A binder for this site has to solve two chemical problems on one mostly helical surface. Aromatic and aliphatic side chains offer places to bury carbon, but they lie among arginines and acidic residues that are costly to strip of water unless they receive a polar partner. The target is a UPF0337 protein from Alphaproteobacteria, possibly a single domain of it, and the binder is a nanobody of 122 residues.

Target sequence: MPPKSPPILYKVELMPRPFSLQSNKARRNVMDWNRVEGNWKQMKGKIKEQWGKLTDDDLDQIAGKRDQLEGKIQERYGIARDRARRDIDDWYGNQTWH

Starting nanobody: QVQLVETGGGLVQAGGSLRLSCAASGNNSDIGTMGWYRQAPGKQRELVAAINYYGKIKYADSVQGRFTISRDNAKNAVYLQMNSLTPEDTAVYFCNAGEHFGFQPGSGDQYWGQGTQVTVSS

Co-folded model of the target and the binder:
């Protein structure tokens, strides 16, 4: 096996972030979810783009409710609900609000 | 805490194919997005392809239709099938993994492999 070489981009290696940063992001996202619910018609398209297994009927049943979105992602992707919740927080934190 | 191990690089004739593999080891339960970047000498690193935990894929325009990314979530492994290679594909290819499922670098944790050389001769 050839010897390991450090990546030429060593400076871009990121340390794992503390759980407190992730927790703060998740807490803030939960408090702000009303923006998604109030803009559900626009948000459906963005959510379907990200989670393509969600059907139009799924999106209608979700109706902007976060717990329903978590459950449908869990159902369609077969993942734990806490994983779906974390990924929804990440998606929400990357949205631009106008 | 996550180590990425790349395999499959090498020398190939133009028009040929290679398959890159990358598997994560260590504490890898939080990996959301995996992908491949490449860097040719004297150039900036560029995204080649990425795939998130939910199967959404992004390709660089220059490889669309020639490269196929896939992922095994159970193994936290990502694969890049590279067909119709040209000398312009010559680069060091780096495996990347991050906790977020988006395709842009963010404030979340990211991990990088050591790189594997791909050389395409004319």

Residues are numbered sequentially along each chain, without an antibody numbering scheme. Every structure here is a prediction, and every effect on binding is computed from those structures, with nothing measured.

At the outset, the nanobody's CDR1 meets the target's R83 and R86, CDR2 covers the patch around target W51 and I79, and CDR3 reaches target D90 and W91. Each round makes one or more changes to the nanobody and compares the result with the baseline, the best design so far.

Round 1 makes the change D109Y in CDR3, where the aspartate rests against target P16. The modelled interaction is about as strong as before, so the baseline stays. The nanobody settles differently and the tyrosine finds no lasting partner, which suggests that the proline contact contributes little.

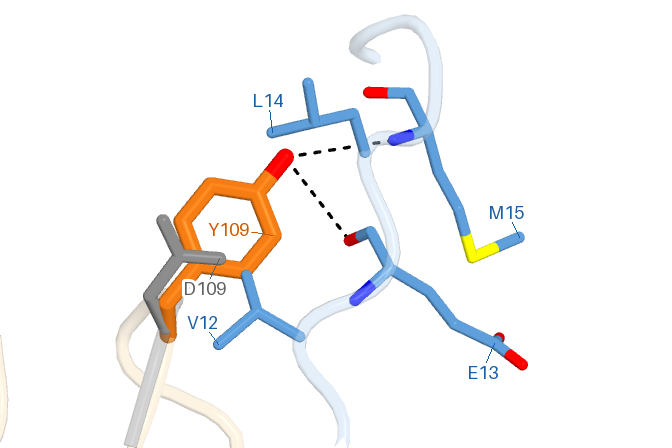
D109Y near target V12, E13, L14 and M15, with the old binder laid onto the new pose; the old side chain is gray, the new one orange and target residues blue. These views use one predicted model apiece and draw its polar contacts as dashes; the discussion ignores those that don't recur across predictions.

Round 2 tries Y54N in CDR2. This tyrosine nestles among target W51, I73, Y77, I79 and D87, and hydrogen-bonds to D87. The change is expected to hurt and is dropped. The variant cannot be placed on the target with confidence, so its contacts are unknown. Asparagine can form hydrogen bonds, but it probably lacks the reach and broad surface to fill this largely hydrophobic pocket.

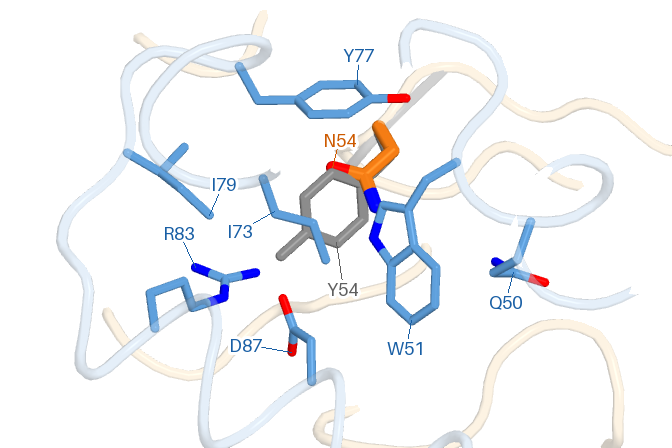
Y54N laid onto the earlier design's pose, among target W51, I73, Y77, I79 and D87.

In round 3, H100G removes a CDR3 side chain that lies against target D90. Predicted binding holds level, and histidine stays. The pose adjusts and the glycine only grazes D90, so the histidine ring seems dispensable.

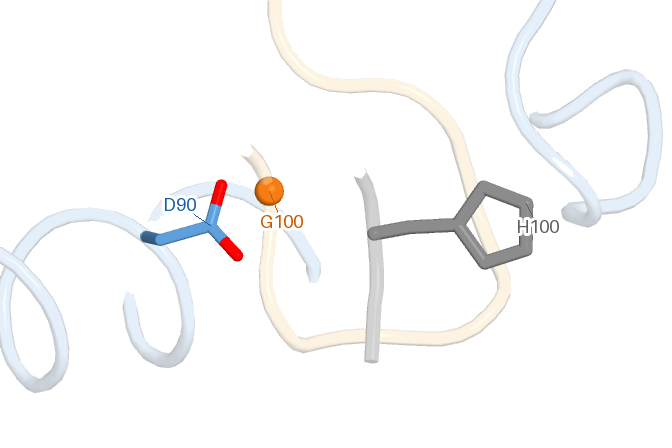
H100G beside target D90.

Round 4 brings S29D to CDR1, where the serine just brushes target R83. The change is expected neither to help nor to hurt, and is set aside. In the altered pose, the aspartate is just as marginal a neighbor of R83, and binder K56 no longer leans on target E49. An acid near an arginine need not make a salt bridge, since distance and direction must also suit.

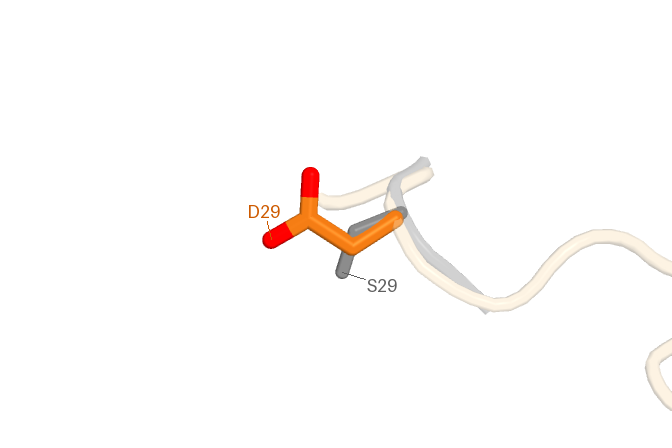
S29D, with the old binder laid onto the new pose and no target residue close enough to draw.

Round 5 combines Y53W in CDR2 with G102A in CDR3. The tyrosine lies against target I79 and R83, while the glycine skims D90. The pair performs much like the baseline in silico and is not kept. Although the nanobody moves, tryptophan has the same partners as tyrosine, and alanine only lightly meets D90 and N94. The added bulk apparently buries little of value, though opposing effects could cancel.

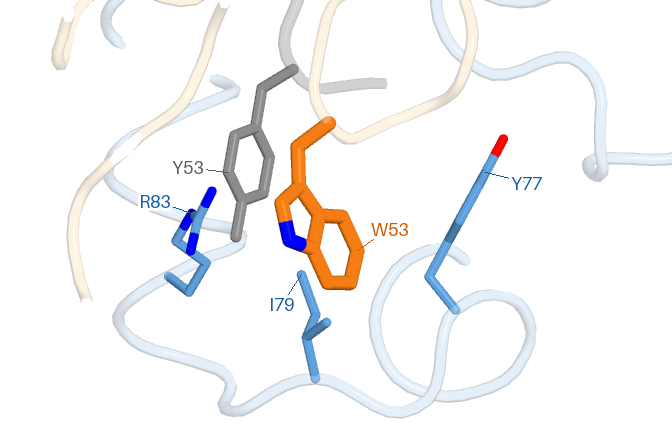
Y53W with target Y77, I79 and R83.

Round 6 tests Y111Q, at a CDR3 position with no regular contact with the target. The modelled interaction is essentially unchanged, as is the baseline. The pose differs, but glutamine also stays unengaged, as fits a position outside the working interface.

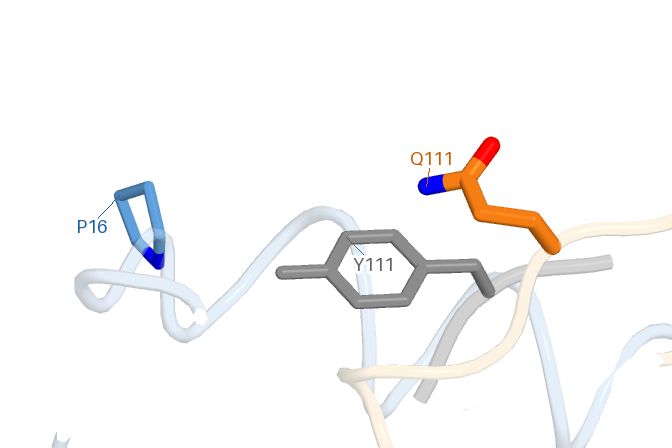
Y111Q near target P16.

Round 7 makes Y54F, deleting the hydroxyl from the tyrosine that sits in the W51 pocket and bonds to target D87. The variant is expected to be a weaker binder and is discarded. As with asparagine, no reliable placement emerges. Neither a small polar group nor a bare ring replaces tyrosine, so the pocket likely needs both a ring for its hydrophobic walls and a hydroxyl for D87.

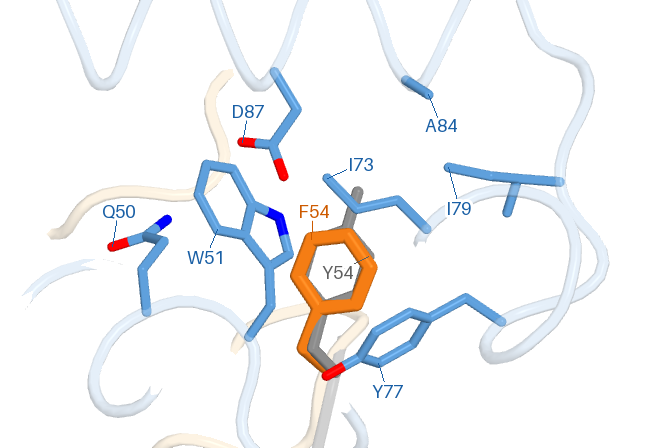
Y54F among target W51, I73, Y77, I79 and D87.

In round 8, Y53I replaces the tyrosine lying against target I79 and R83 with a compact, branched side chain. It outperforms the baseline in silico and is carried forward. Isoleucine keeps only the R83 contact, and the nanobody resettles. Binder D30 and E99 gain backbone hydrogen bonds with R83, while those from binder I31 to R83 and binder F101 to target D90 disappear. Since tryptophan brought no evident gain here, a smaller residue may give the arginine room to engage the surrounding loops.

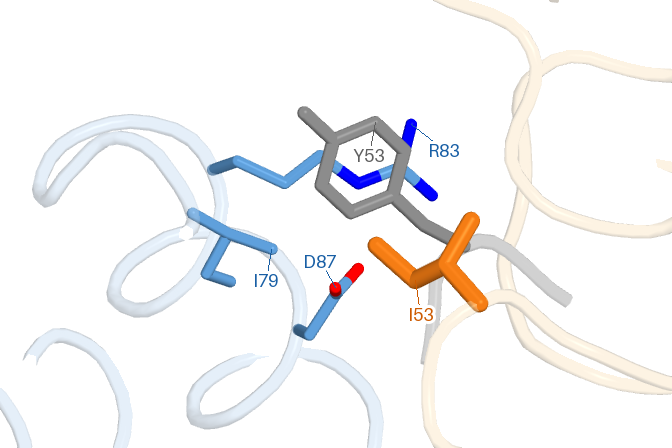
Y53I with target I79, R83 and D87.

Round 9 pairs H100Q with F101K in CDR3. The histidine now only grazes target R83 and D90, whereas the phenylalanine presses against Q50, D87, D90 and W91. The modelled interaction gets weaker, and both changes are dropped. Glutamine brushes R83 and lysine holds no contact. In the rearranged complex, binder N73 reaches target Y77 and I79 and binder F103 meets Q50, but the backbone bonds with R83 are gone, as is the contact between binder Y54 and target I73. Losing the aromatic ring is the likelier cause, given that position 100 tolerated glycine, but the round does not isolate it.

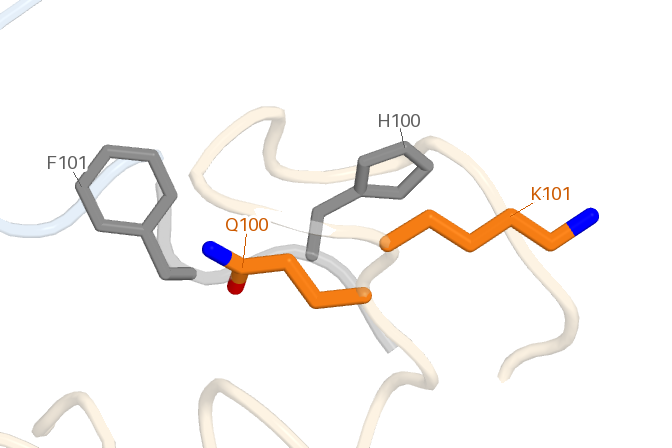
H100Q and F101K, with the old binder laid onto the new pose and no target residue close enough to draw.

Round 10 introduces K56V in CDR2. The lysine formed a salt bridge with target E49 in the starting design, but in the current baseline it simply rests on Q50. The change is expected to help, and it joins Y53I in the baseline. Valine keeps the Q50 contact in a somewhat different pose. Perhaps a short nonpolar group does this job more cheaply than a flexible, charged one that has lost its partner.

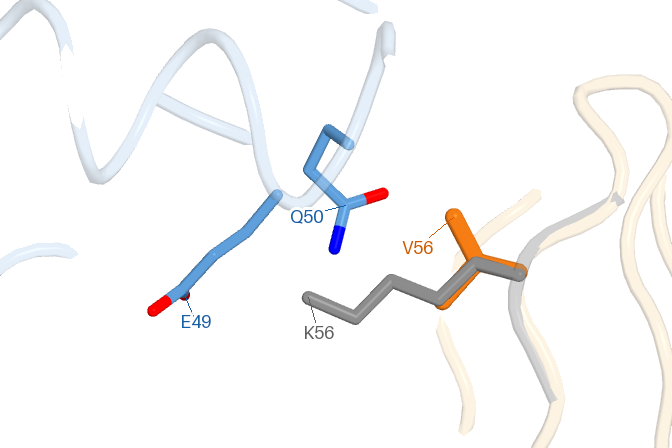
K56V beside target E49 and Q50, with the old binder laid onto the new pose.

Round 11 changes adjacent CDR1 residues, I31Q and G32Q, both at the fringe of target R83. This variant underperforms in silico and is not retained. The nanobody shifts, with Q31 making a backbone hydrogen bond to R83 and Q32 left without a partner. Binder E99 gains contact with R83 and a salt bridge to target R86, but loses its backbone bond with R83, while binder D30 loses its bonds to both arginines. The new polar contacts apparently fail to repay the old ones, and either glutamine could be responsible.

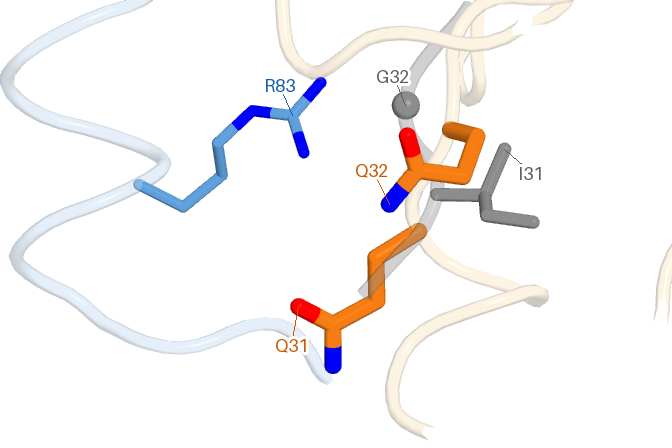
I31Q and G32Q near target R83, with the old binder laid onto the new pose.

Round 12 makes H100A and G102L in CDR3. The histidine lightly touches target R83 and D90, and the glycine has no consistent contact. The result is expected to be a stronger binder, so both changes enter the baseline. The pose holds, alanine skims R83, and leucine lies against target D90 and N94, while binder F101 gives up its D90 contact. Leucine plausibly covers helix surface that glycine and alanine are too short to use, although the gain belongs to the pair.

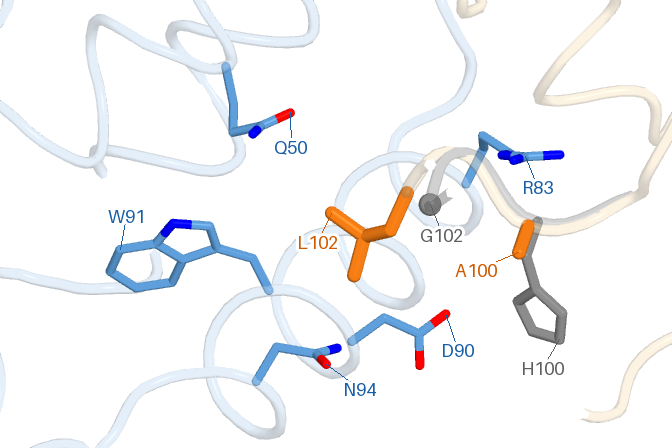
H100A and G102L with target Q50, R83, D90, W91 and N94.

Round 13 tries G106D at a CDR3 glycine that does not engage the target. Predicted binding neither rises nor falls appreciably, and glycine stays. Despite some movement of the nanobody, the aspartate finds no partner and presumably remains in solvent.

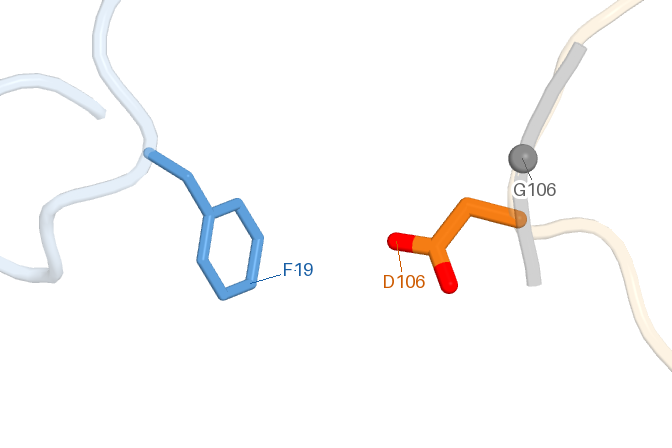
G106D near target F19, with the old binder laid onto the new pose.

In round 14, Q110D replaces another CDR3 residue without a stable target contact. It ties with the baseline in silico and is left out. The pose is preserved and the aspartate is likewise unpaired, so extra negative charge on this stretch seems to offer nothing.

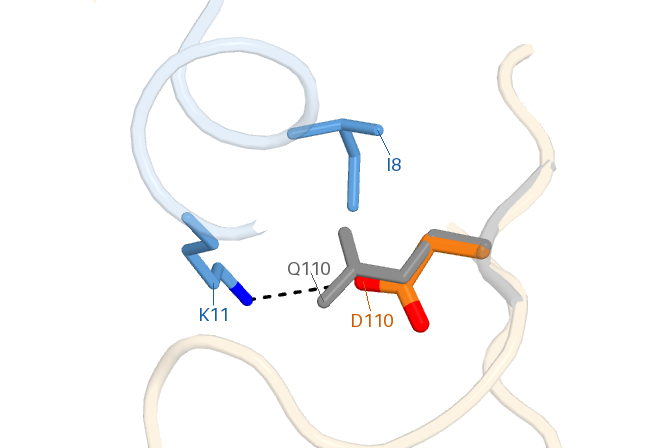
Q110D near target I8 and K11, with the old binder laid onto the new pose.

Round 15 tests L102H, exchanging the leucine that covers target D90 and N94. The modelled interaction weakens, and leucine is kept. Histidine contacts D90 but not N94, and as the complex rearranges, binder F101 trades target W51 for D90 and binder D30 loses a salt bridge with R83. This single change supports a role for leucine itself, whose nonpolar branches probably fit the helix better than a flat, polar ring.

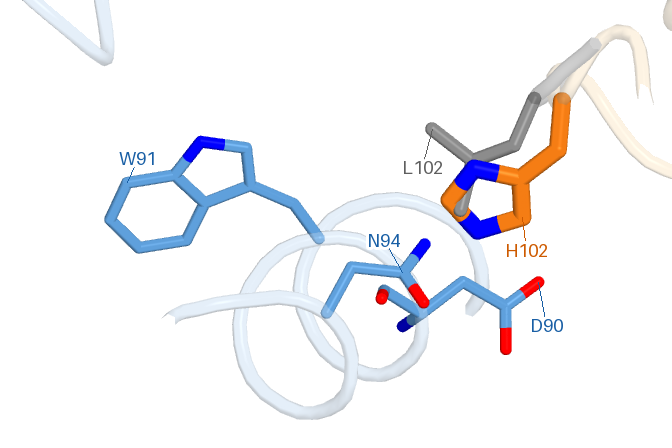
L102H with target D90, W91 and N94, the old binder laid onto the new pose.

Round 16 combines N28T in CDR1 with N52M in CDR2. N28 has no persistent target contact, and N52 just reaches target Q50. The pair is expected to hurt severely, and neither change is adopted. Neither new residue engages the target, and the displaced nanobody loses the D30 salt bridge with R83 and the L102 contact with D90. The old residues' sparse contacts do not explain so large a drop. One or both asparagines may help shape their loops.

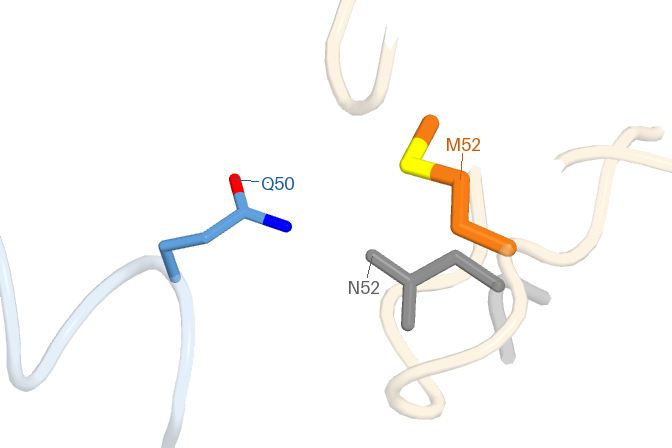
N52M near target Q50.

The best design overall is the one from round 12, carrying Y53I, K56V, H100A and G102L. It is expected to be a much stronger binder than the starting nanobody, and its interface is predicted with confidence.

Final nanobody: QVQLVETGGGLVQAGGSLRLSCAASGNNSDIGTMGWYRQAPGKQRELVAAINIYGVIKYADSVQGRFTISRDNAKNAVYLQMNSLTPEDTAVYFCNAGEAFLFQPGSGDQYWGQGTQVTVSS

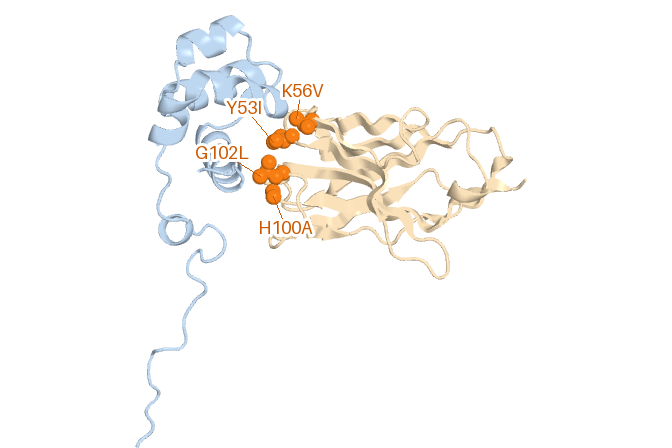
The whole final complex, with the target pale blue, the binder pale orange and side chains that differ from the start as orange spheres.

For this target, the predictions favor aromatic anchors supported by well-placed polar bonds. Binder position 54 wants tyrosine, with its ring among target W51, I73, Y77 and I79 and its hydroxyl available to D87. Phenylalanine at 101 covers target Q50, W51, D87 and W91. Aspartate at 30 forms salt bridges with target R83 and R86, and both it and binder E99 make backbone hydrogen bonds with R83. Around this core, the models prefer aliphatic side chains: isoleucine at 53, valine at 56 against target Q50, and leucine at 102 across target D90 and N94, with alanine sufficient at 100.

The same predictions argue against removing the ring or hydroxyl of Y54, or putting histidine at 102. They also disfavor the paired changes at 100 and 101, at 31 and 32, and especially at 28 and 52, though the individual culprits are unresolved. The changes tried at 29, 106, 109, 110 and 111 bring no predicted gain, so charge or bulk appears worth adding only where it can reach a suitable partner.